The target was an anti-sigma factor antagonist from an unclassified Rhodococcus.

Target sequence: MSKTASTEPMLQVGIEHRTDGIAVLSVCGEIDITTAPVLVPYLRKVTIDNGDLVLDLTRVPFLGCTGMALFDSAASRVRRRNATLTTAAQPQVRHILHRTGLDTTLGCCDTVDDALAAARRIPN

Starting minibinder: MSDLEKIVKIFEEELEAIEKFLKKYPDNEEAREIGKALYNFIKKQAKKLLKEYGKIENEEEIKKLKKLLEKLEKKDFLKDFKKLMKEFN

Modelled complex:
């Protein structure tokens, strides 16, 4: 009898392309080395040919070094295109991002609405 | 238990994990991208910490961080990764 229910841990990723030109990448679940492969193709998609990016990490309870590395890489790609990246995350995730200096790199905010507003206001 | 000591330990553990991960999935493009991103991130963080802590009296952890950075700087992550994949295959 096979255990085909190895669906945990699951990482759910979605992309919303807004009419104002901002893409919102939403992640639900834990981001670590075992779940990160699910995230990679979505990050490629929103960083290759897109304007401003908001990372919605408000449903990510844990962000490890792997996740930080991927988002740091994504931020570099977005900024090379003269676009803006902002991020919404839970307090415990924002604390870790602050400790590594990524809070400024990812433009951290409390809520998705704040991240959206921040993305609209970034000067050239 | 210093903040720097905790960070260095985390970096060492993550490097070990990614090396196991890459060996387990040698032909996986996503795994290669994750490995490259993680090595680059750790290298950036190590350089940043050395600048921030370079004049701090925690010499033992600074030495560990310098050794980690030397290992990362000596390795061309892309070259080492390709060599490992060829030898493994």
């Amino acid at each position: 009898m096979s255990k085909t229910a190895s669906t945990e841990p699951m990482l759910q990723v979605g992309i919303e392309h807004r009419t104002d030109g901002i893409a919102v990448l939403s992640v639900c679940g834990e981001i670590d080395i075992t779940t990160a492969p699910v995230l990679v193709p979505y990050l490629r998609k929103v960083t290759i040919d897109n304007g401003d990016l908001v990372l919605d990490l408000t449903r990510v309870p844990f962000l490890g070094c792997t996740g930080m590395a991927l988002f740091d890489s994504a931020a570099s790609r977005v900024r090379r295109r003269n676009a803006t990246l902002t991020t919404a995350a839970q307090p415990q995730v924002r604390h870790i991002l602050h400790r590594t200096g990524l809070d400024t790199t990812l433009g951290c905010c409390d809520t998705v609405d704040d991240a959206l507003a921040a993305a609209r206001r970034i000067p050239n | 238990m210093s903040d720097l000591e905790k960070i260095v330990k985390i970096f060492e553990e993550e490097l070990e994990a990614i090396e196991k991960f890459l060996k387990k999935y040698p032909d996986n493009e996503e795994a290669r991208e994750i490995g490259k991103a993680l090595y680059n991130f750790i290298k950036k963080q190590a350089k940043k910490l050395l600048k921030e802590y370079g004049k701090i009296e925690n010499e033992e952890e600074i030495k560990k961080l310098k050794k980690l950075l030397e290992k990362l700087e000596k390795k061309d992550f892309l070259k080492d990764f390709k060599k490992l994949m060829k030898e493994f295959n």

None of these binders was made or tested, so every structure and binding effect is a computed prediction.

In the first step, under the Glu29Tyr+Ala37Tyr variant, interaction with the target was predicted to be strongly disfavoured. On the binder's second helix, Glu29 had formed a salt bridge with target Arg44, and Ala37 had rested against target Ala69. The variant could not be placed reliably, so its contacts were unknown. Losing the charge or crowding a ring into a methyl group's space could each have been responsible. The starting design remained the parent sequence, the best so far and the basis for the next change.

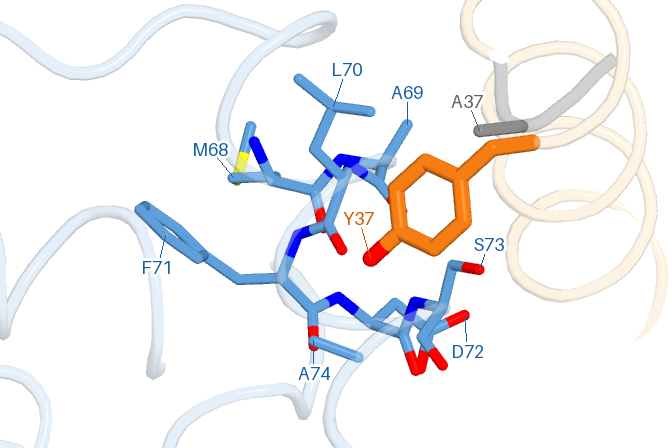
Ala37Tyr near target Ala69, Leu70 and Ser73, with the variant laid onto the earlier pose, the old side chain gray, the new one orange and target residues blue. The close-ups each come from a single predicted structure, whose polar contacts are dashed; the description keeps to bonds found in a majority of the models.

Gln45His was predicted to render the binder far less potent at binding than the parent sequence. Gln45, on the second helix, had lain against target Thr100 and hydrogen-bonded to its backbone. With histidine, no dependable arrangement emerged. The shorter, stiffer side chain may have been unable to reach the backbone as the amide had, and glutamine stayed.

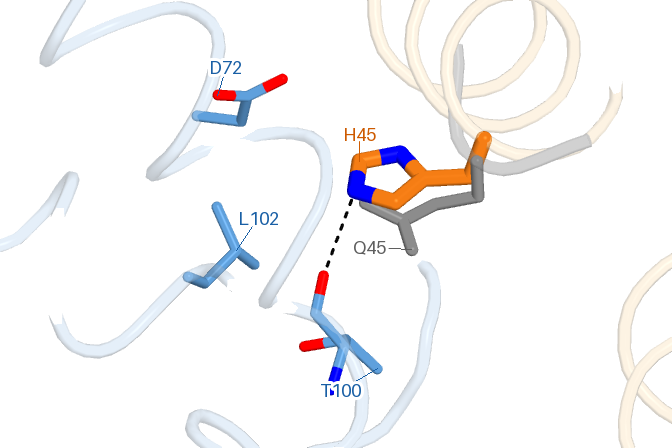
Gln45His beside target Asp72, Thr100 and Leu102.

My read on the prediction for Ala37Thr+Lys44His was a large loss in affinity. Binder Ala37 had met target Ala69, while binder Lys44 had paired with target Asp72; where their replacements sat was uncertain. Threonine branches close to the backbone, which suits helices poorly, and mostly neutral histidine is a weak partner for aspartate. Either could have mattered, and neither was kept.

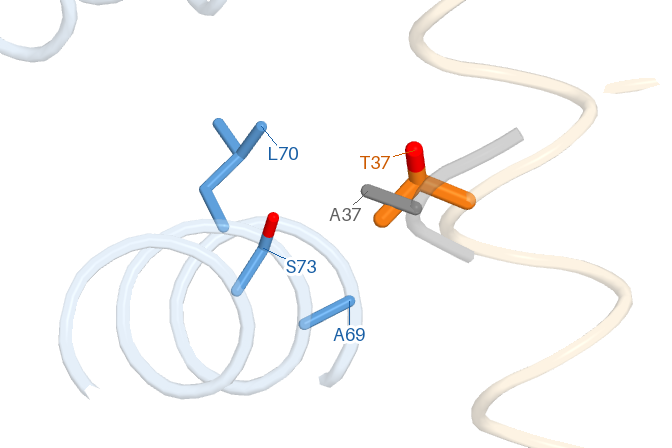
Ala37Thr with target Ala69, Leu70 and Ser73.

Per the model, Glu30Lys+Phe41Tyr probably impaired recognition of the target severely. In the second helix, Glu30 had touched target Pro37 and Val40 and bridged to Arg44. Binder Phe41 had nestled among target Cys65, Met68, Ala69, Asp72 and Leu102. The variant had no trustworthy placement and was dropped. Plausible causes were a positive charge facing arginine and a hydroxyl entering a largely nonpolar patch.

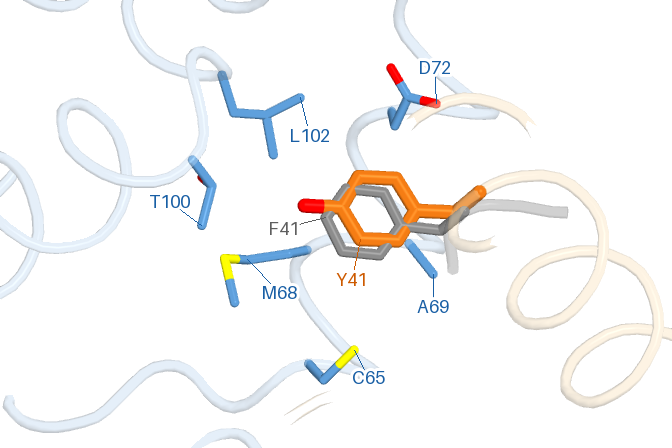
Phe41Tyr among target Cys65, Met68, Ala69, Asp72, Thr100 and Leu102.

Carrying Phe41Leu, the binder was expected to attach much less firmly. This step isolated the ring that had covered the patch around target Met68 and Leu102, and without it the model could not settle on a complex. Leucine is also hydrophobic, so the site apparently needed something more, perhaps the breadth of phenylalanine's flat face. Phe41 was retained.

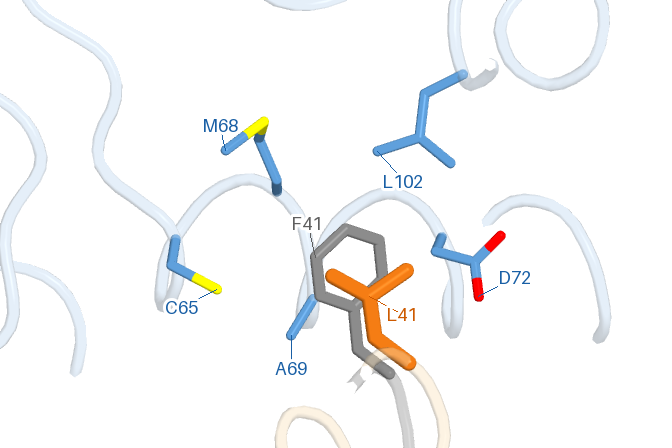
Phe41Leu among target Cys65, Met68, Ala69, Asp72 and Leu102.

Glu33Leu+Ile42Thr greatly weakened predicted binding. Binder Glu33 had leaned on target Val40 and paired with Arg44, while binder Ile42, farther along the same helix, had contacted target Cys65. The new contacts could not be assigned. Leucine cannot form a salt bridge, and threonine offers less nonpolar surface than isoleucine, so both may have been mismatches. The pair was discarded.

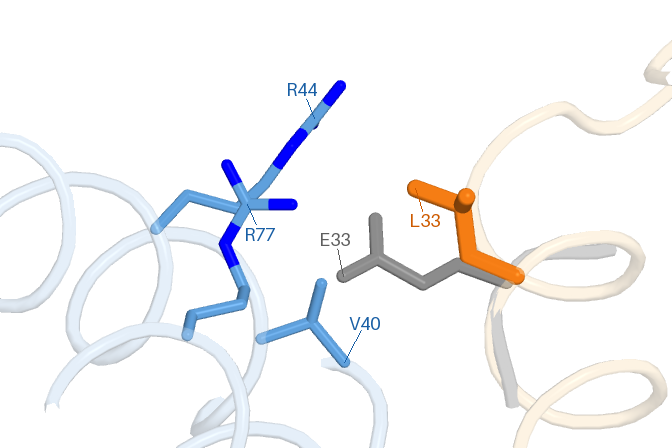
Glu33Leu near target Val40, Arg44 and Arg77.

Under Glu33Arg+Lys44Met, the modelled interaction was heavily disfavoured. The parent sequence had matched binder Glu33 to target Arg44, and binder Lys44 to target Asp72. Although the variant's geometry was unresolved, neither new side chain could have supplied the old charge pairing, and the arginine may have added repulsion. The parent sequence stood.

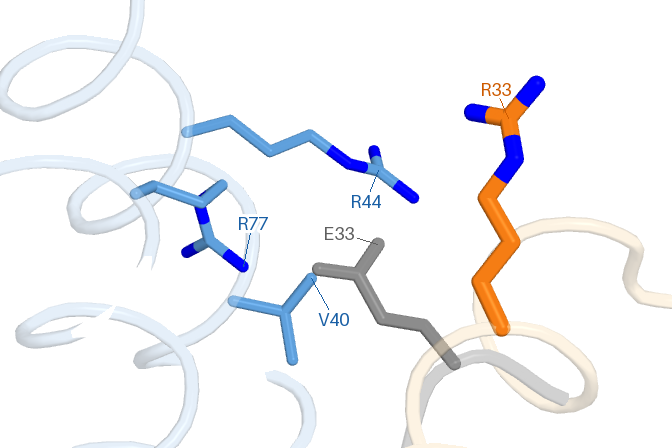
Glu33Arg near target Val40, Arg44 and Arg77, with the variant laid onto the earlier pose.

Glu30Gln+Phe41Leu appeared, by computation, to leave the binder far less potent than the parent sequence. It removed the charge that had faced target Arg44 and the ring beside target Met68, and gave no convincing complex. Phe41Leu alone had already produced a large loss, so little could be learned about glutamine at position 30. Neither change was adopted.

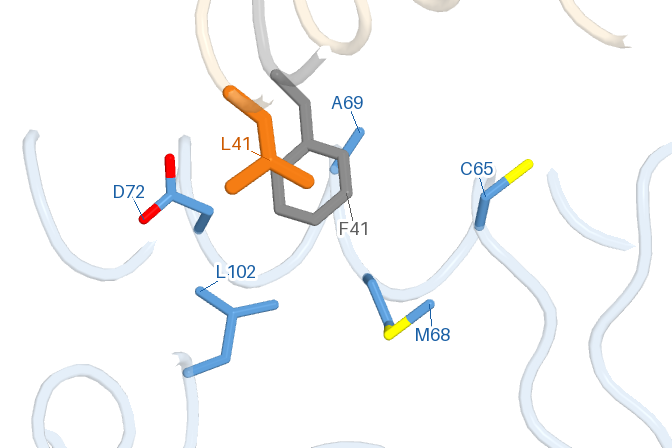
Phe41Leu with target Cys65, Met68, Ala69, Asp72 and Leu102 around it.

I read the prediction for Ile34Tyr+Leu38His as a steep loss in affinity. Binder Ile34 had fitted against target Ala36, Pro37, Val40 and Leu70, and binder Leu38, a helical turn away, against target Cys65 and Ala69. The variant's position on the target was unclear. Rings bearing polar groups probably suited this nonpolar stretch poorly, though the two effects could not be separated. Both were set aside.

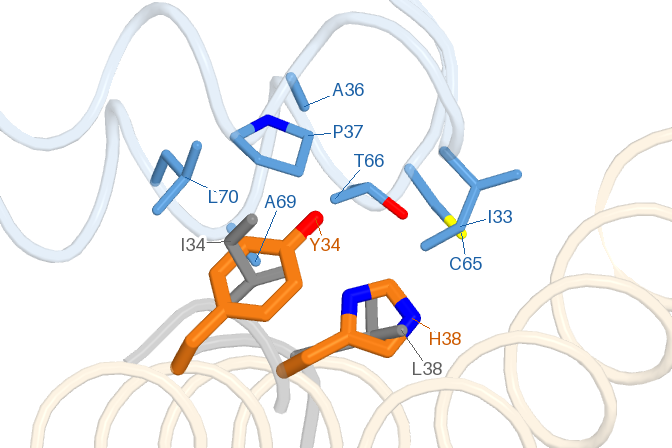
Ile34Tyr+Leu38His facing target Ala36, Pro37, Cys65, Ala69 and Leu70.

According to the model, Asp3Glu probably left recognition of the target intact. Asp3, early in the binder's first helix, had formed a salt bridge with target Arg99. Glutamate preserved it and also lay against the arginine. The charge was the same, the extra contact brought no evident benefit, and the parent sequence kept Asp3.

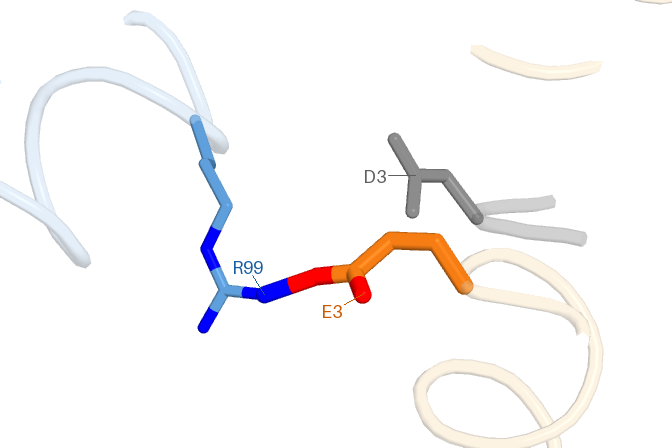
Asp3Glu beside target Arg99.

With Phe41Met, the binder was predicted to hold the target far less firmly. The ring's contacts, from target Cys65 across to Leu102, gave way to an ill-defined complex. Flexible methionine thus seemed no more able than leucine to replace it, strengthening the inference that shape mattered here as well as hydrophobicity. Phenylalanine stayed.

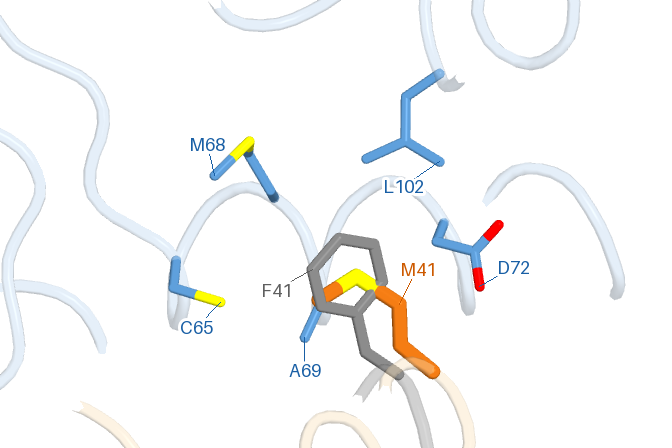
Phe41Met among target Cys65, Met68, Ala69, Asp72 and Leu102.

Glu14Thr strengthened predicted binding. On the first helix, Glu14 had pressed against target Cys65 and hydrogen-bonded to Thr66, whereas threonine only grazed Cys65. Binder Leu38 gained contact with target Thr66, while binder Ile18 lost target Ile33 and binder Ile34 lost target Leu70. These contacts did not explain the gain. One possibility was that stripping water from a carboxylate beside a nonpolar surface had cost more than its hydrogen bond repaid. Glu14Thr entered the parent sequence.

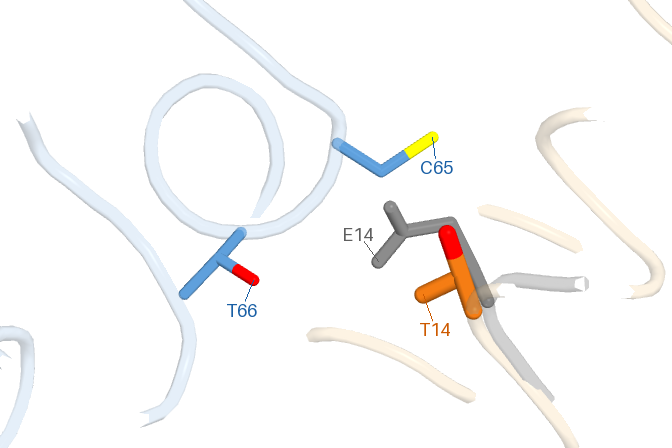
Glu14Thr beside target Cys65 and Thr66.

Under Glu30Asp+Ala31Leu, interaction with the target was computed to be favoured over the new parent sequence. Binder Asp30 kept both the contact with target Val40 and the salt bridge to Arg44. Binder Ala31 had made no lasting contact, but leucine brushed target Pro37, and binder Ile18 regained target Ile33. A shorter acid or a little more nonpolar surface may have improved the fit. Neither was tried alone, and both were carried forward.

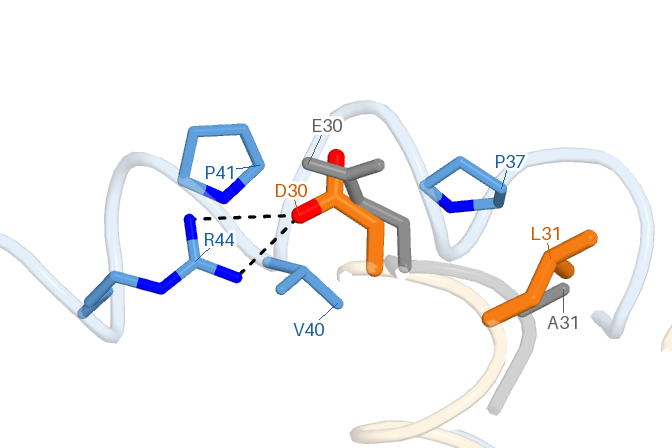
Glu30Asp+Ala31Leu near target Pro37, Val40, Pro41 and Arg44.

Arg32Lys+Ile34Thr was expected to leave the binder about as potent as the parent sequence. Binder position 32 had no persistent target contact with either residue. At position 34, threonine kept target Ala36, gave up Pro37 and Val40, and reached Leu70. Elsewhere, binder Asp30 picked up target Pro37 and Pro41, binder Phe21 met the target's own Thr34, and binder Lys48 lost a hydrogen bond to the backbone of target Arg99. The gains and losses may have cancelled, with threonine's branched shape partly standing in for isoleucine. The changes were not kept.

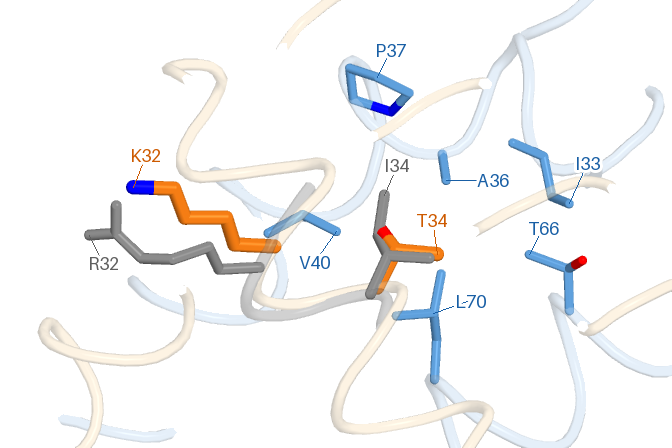
Arg32Lys+Ile34Thr with target Ala36, Pro37, Val40 and Leu70.

My reading of the modelled Ile18Met+Ala37Ile variant was a probable loss in affinity. On the first helix, Met18 touched target Ile33 as isoleucine had. Binder Ile37 kept alanine's contacts with target Ala69 and Leu70 and added Ser73, and binder Phe21 gained target Thr34. However, binder Asp30 and Glu33 both lost target Val40, and binder Leu38 lost target Ala69. Extra bulk at position 37 may have propped the helix away, although the methionine could also have contributed. The parent sequence was unchanged.

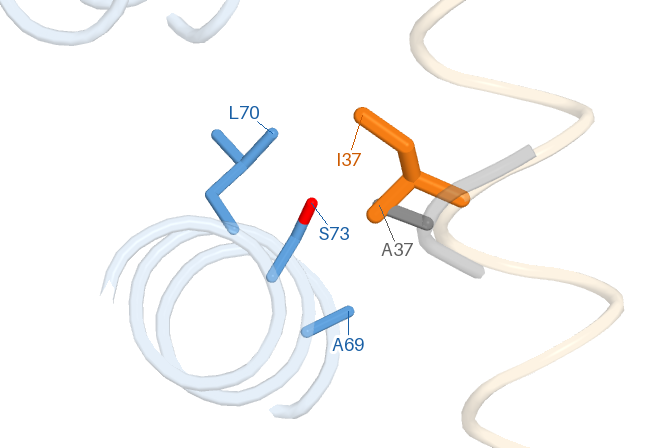
Ala37Ile facing target Ala69, Leu70 and Ser73.

Per the model, Ile18Phe probably impaired recognition of the target. The ring still met target Ile33, and binder Ile34 gained target Leu70, but binder Lys48 lost its hydrogen bond to the backbone of target Arg99. The larger side chain might have shifted the binder, though the contacts gave no clear cause. Ile18 was retained.

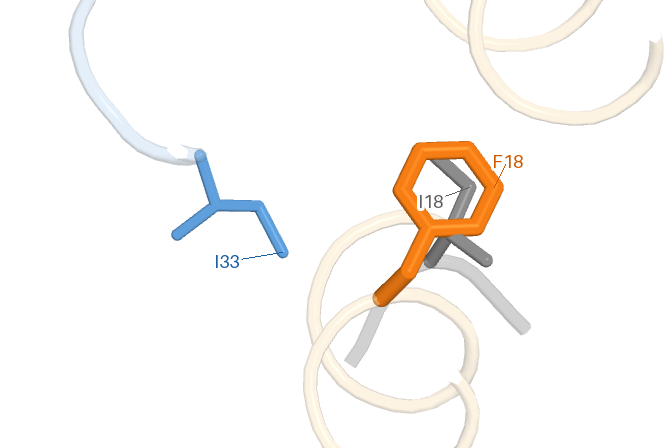
Ile18Phe beside target Ile33.

Carrying Ile56Leu, the binder was predicted to attach with about equal firmness. This position lay in a binder loop, and neither side chain made sustained contact with the target. Exchanging similar residues away from the interface presumably disturbed little, and the change was not taken up.

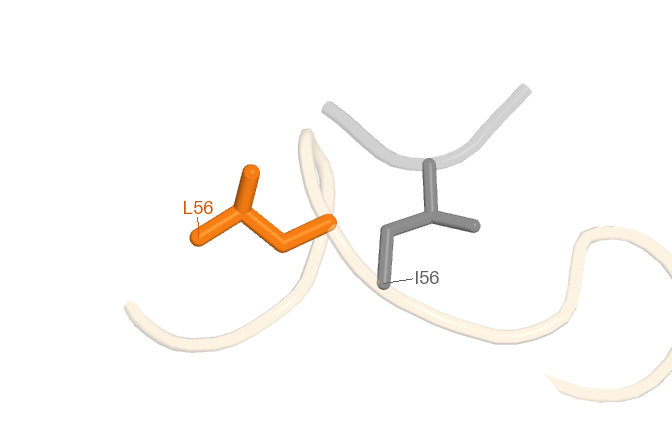
Ile56Leu, with the old binder laid onto the new pose and no target residue near enough to draw.

The best design overall carried Glu14Thr+Glu30Asp+Ala31Leu. It was predicted to bind far better than the starting design, and its interface was modelled with confidence.

Final sequence: MSDLEKIVKIFEETLEAIEKFLKKYPDNEDLREIGKALYNFIKKQAKKLLKEYGKIENEEEIKKLKKLLEKLEKKDFLKDFKKLMKEFN

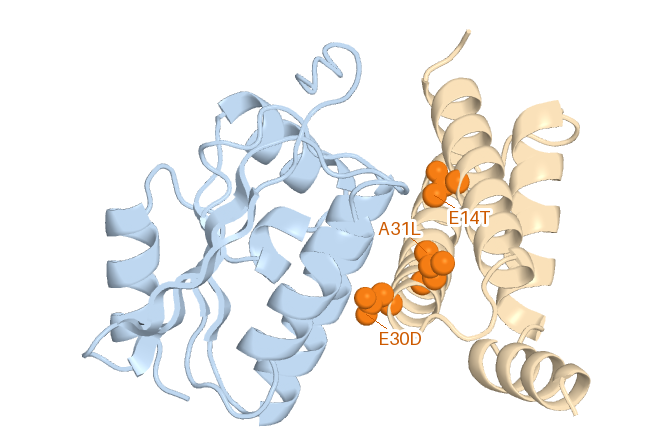
The whole final complex, with the target pale blue, the binder pale orange and the side chains that differ from the start as orange spheres.

The predictions favoured a binder whose second helix laid a nonpolar stripe along the target. Phe41, against target Cys65, Met68, Ala69, Asp72 and Leu102, was the clearest requirement, since neither leucine nor methionine could replace it. Binder Ile34, Ala37, Leu38 and Ile42 completed the stripe, supported from the first helix by Phe11 on target Cys65 and by Ile18 and Phe21 on target Ile33. Position 18 did better with isoleucine than phenylalanine, and position 14 with threonine than glutamate. Position 34 tolerated threonine in a paired change.

Around that stripe, the predictions favoured matched polar partners: acids at binder positions 30 and 33 facing target Arg44, with Glu33 also reaching target Arg77, and binder Lys44 facing target Asp72. Aspartate at 30 was preferred in combination with leucine at 31. Binder Gln45 hydrogen-bonded to the target backbone at Thr100, and binder Lys48 did so at Arg99 and Thr100. The predictions argued most directly against giving up the ring at 41 or putting histidine at 45. On the weaker evidence of paired changes, they also argued against enlarging Ala37, removing or reversing the charges at 30, 33 and 44, and placing polar rings in the nonpolar stripe.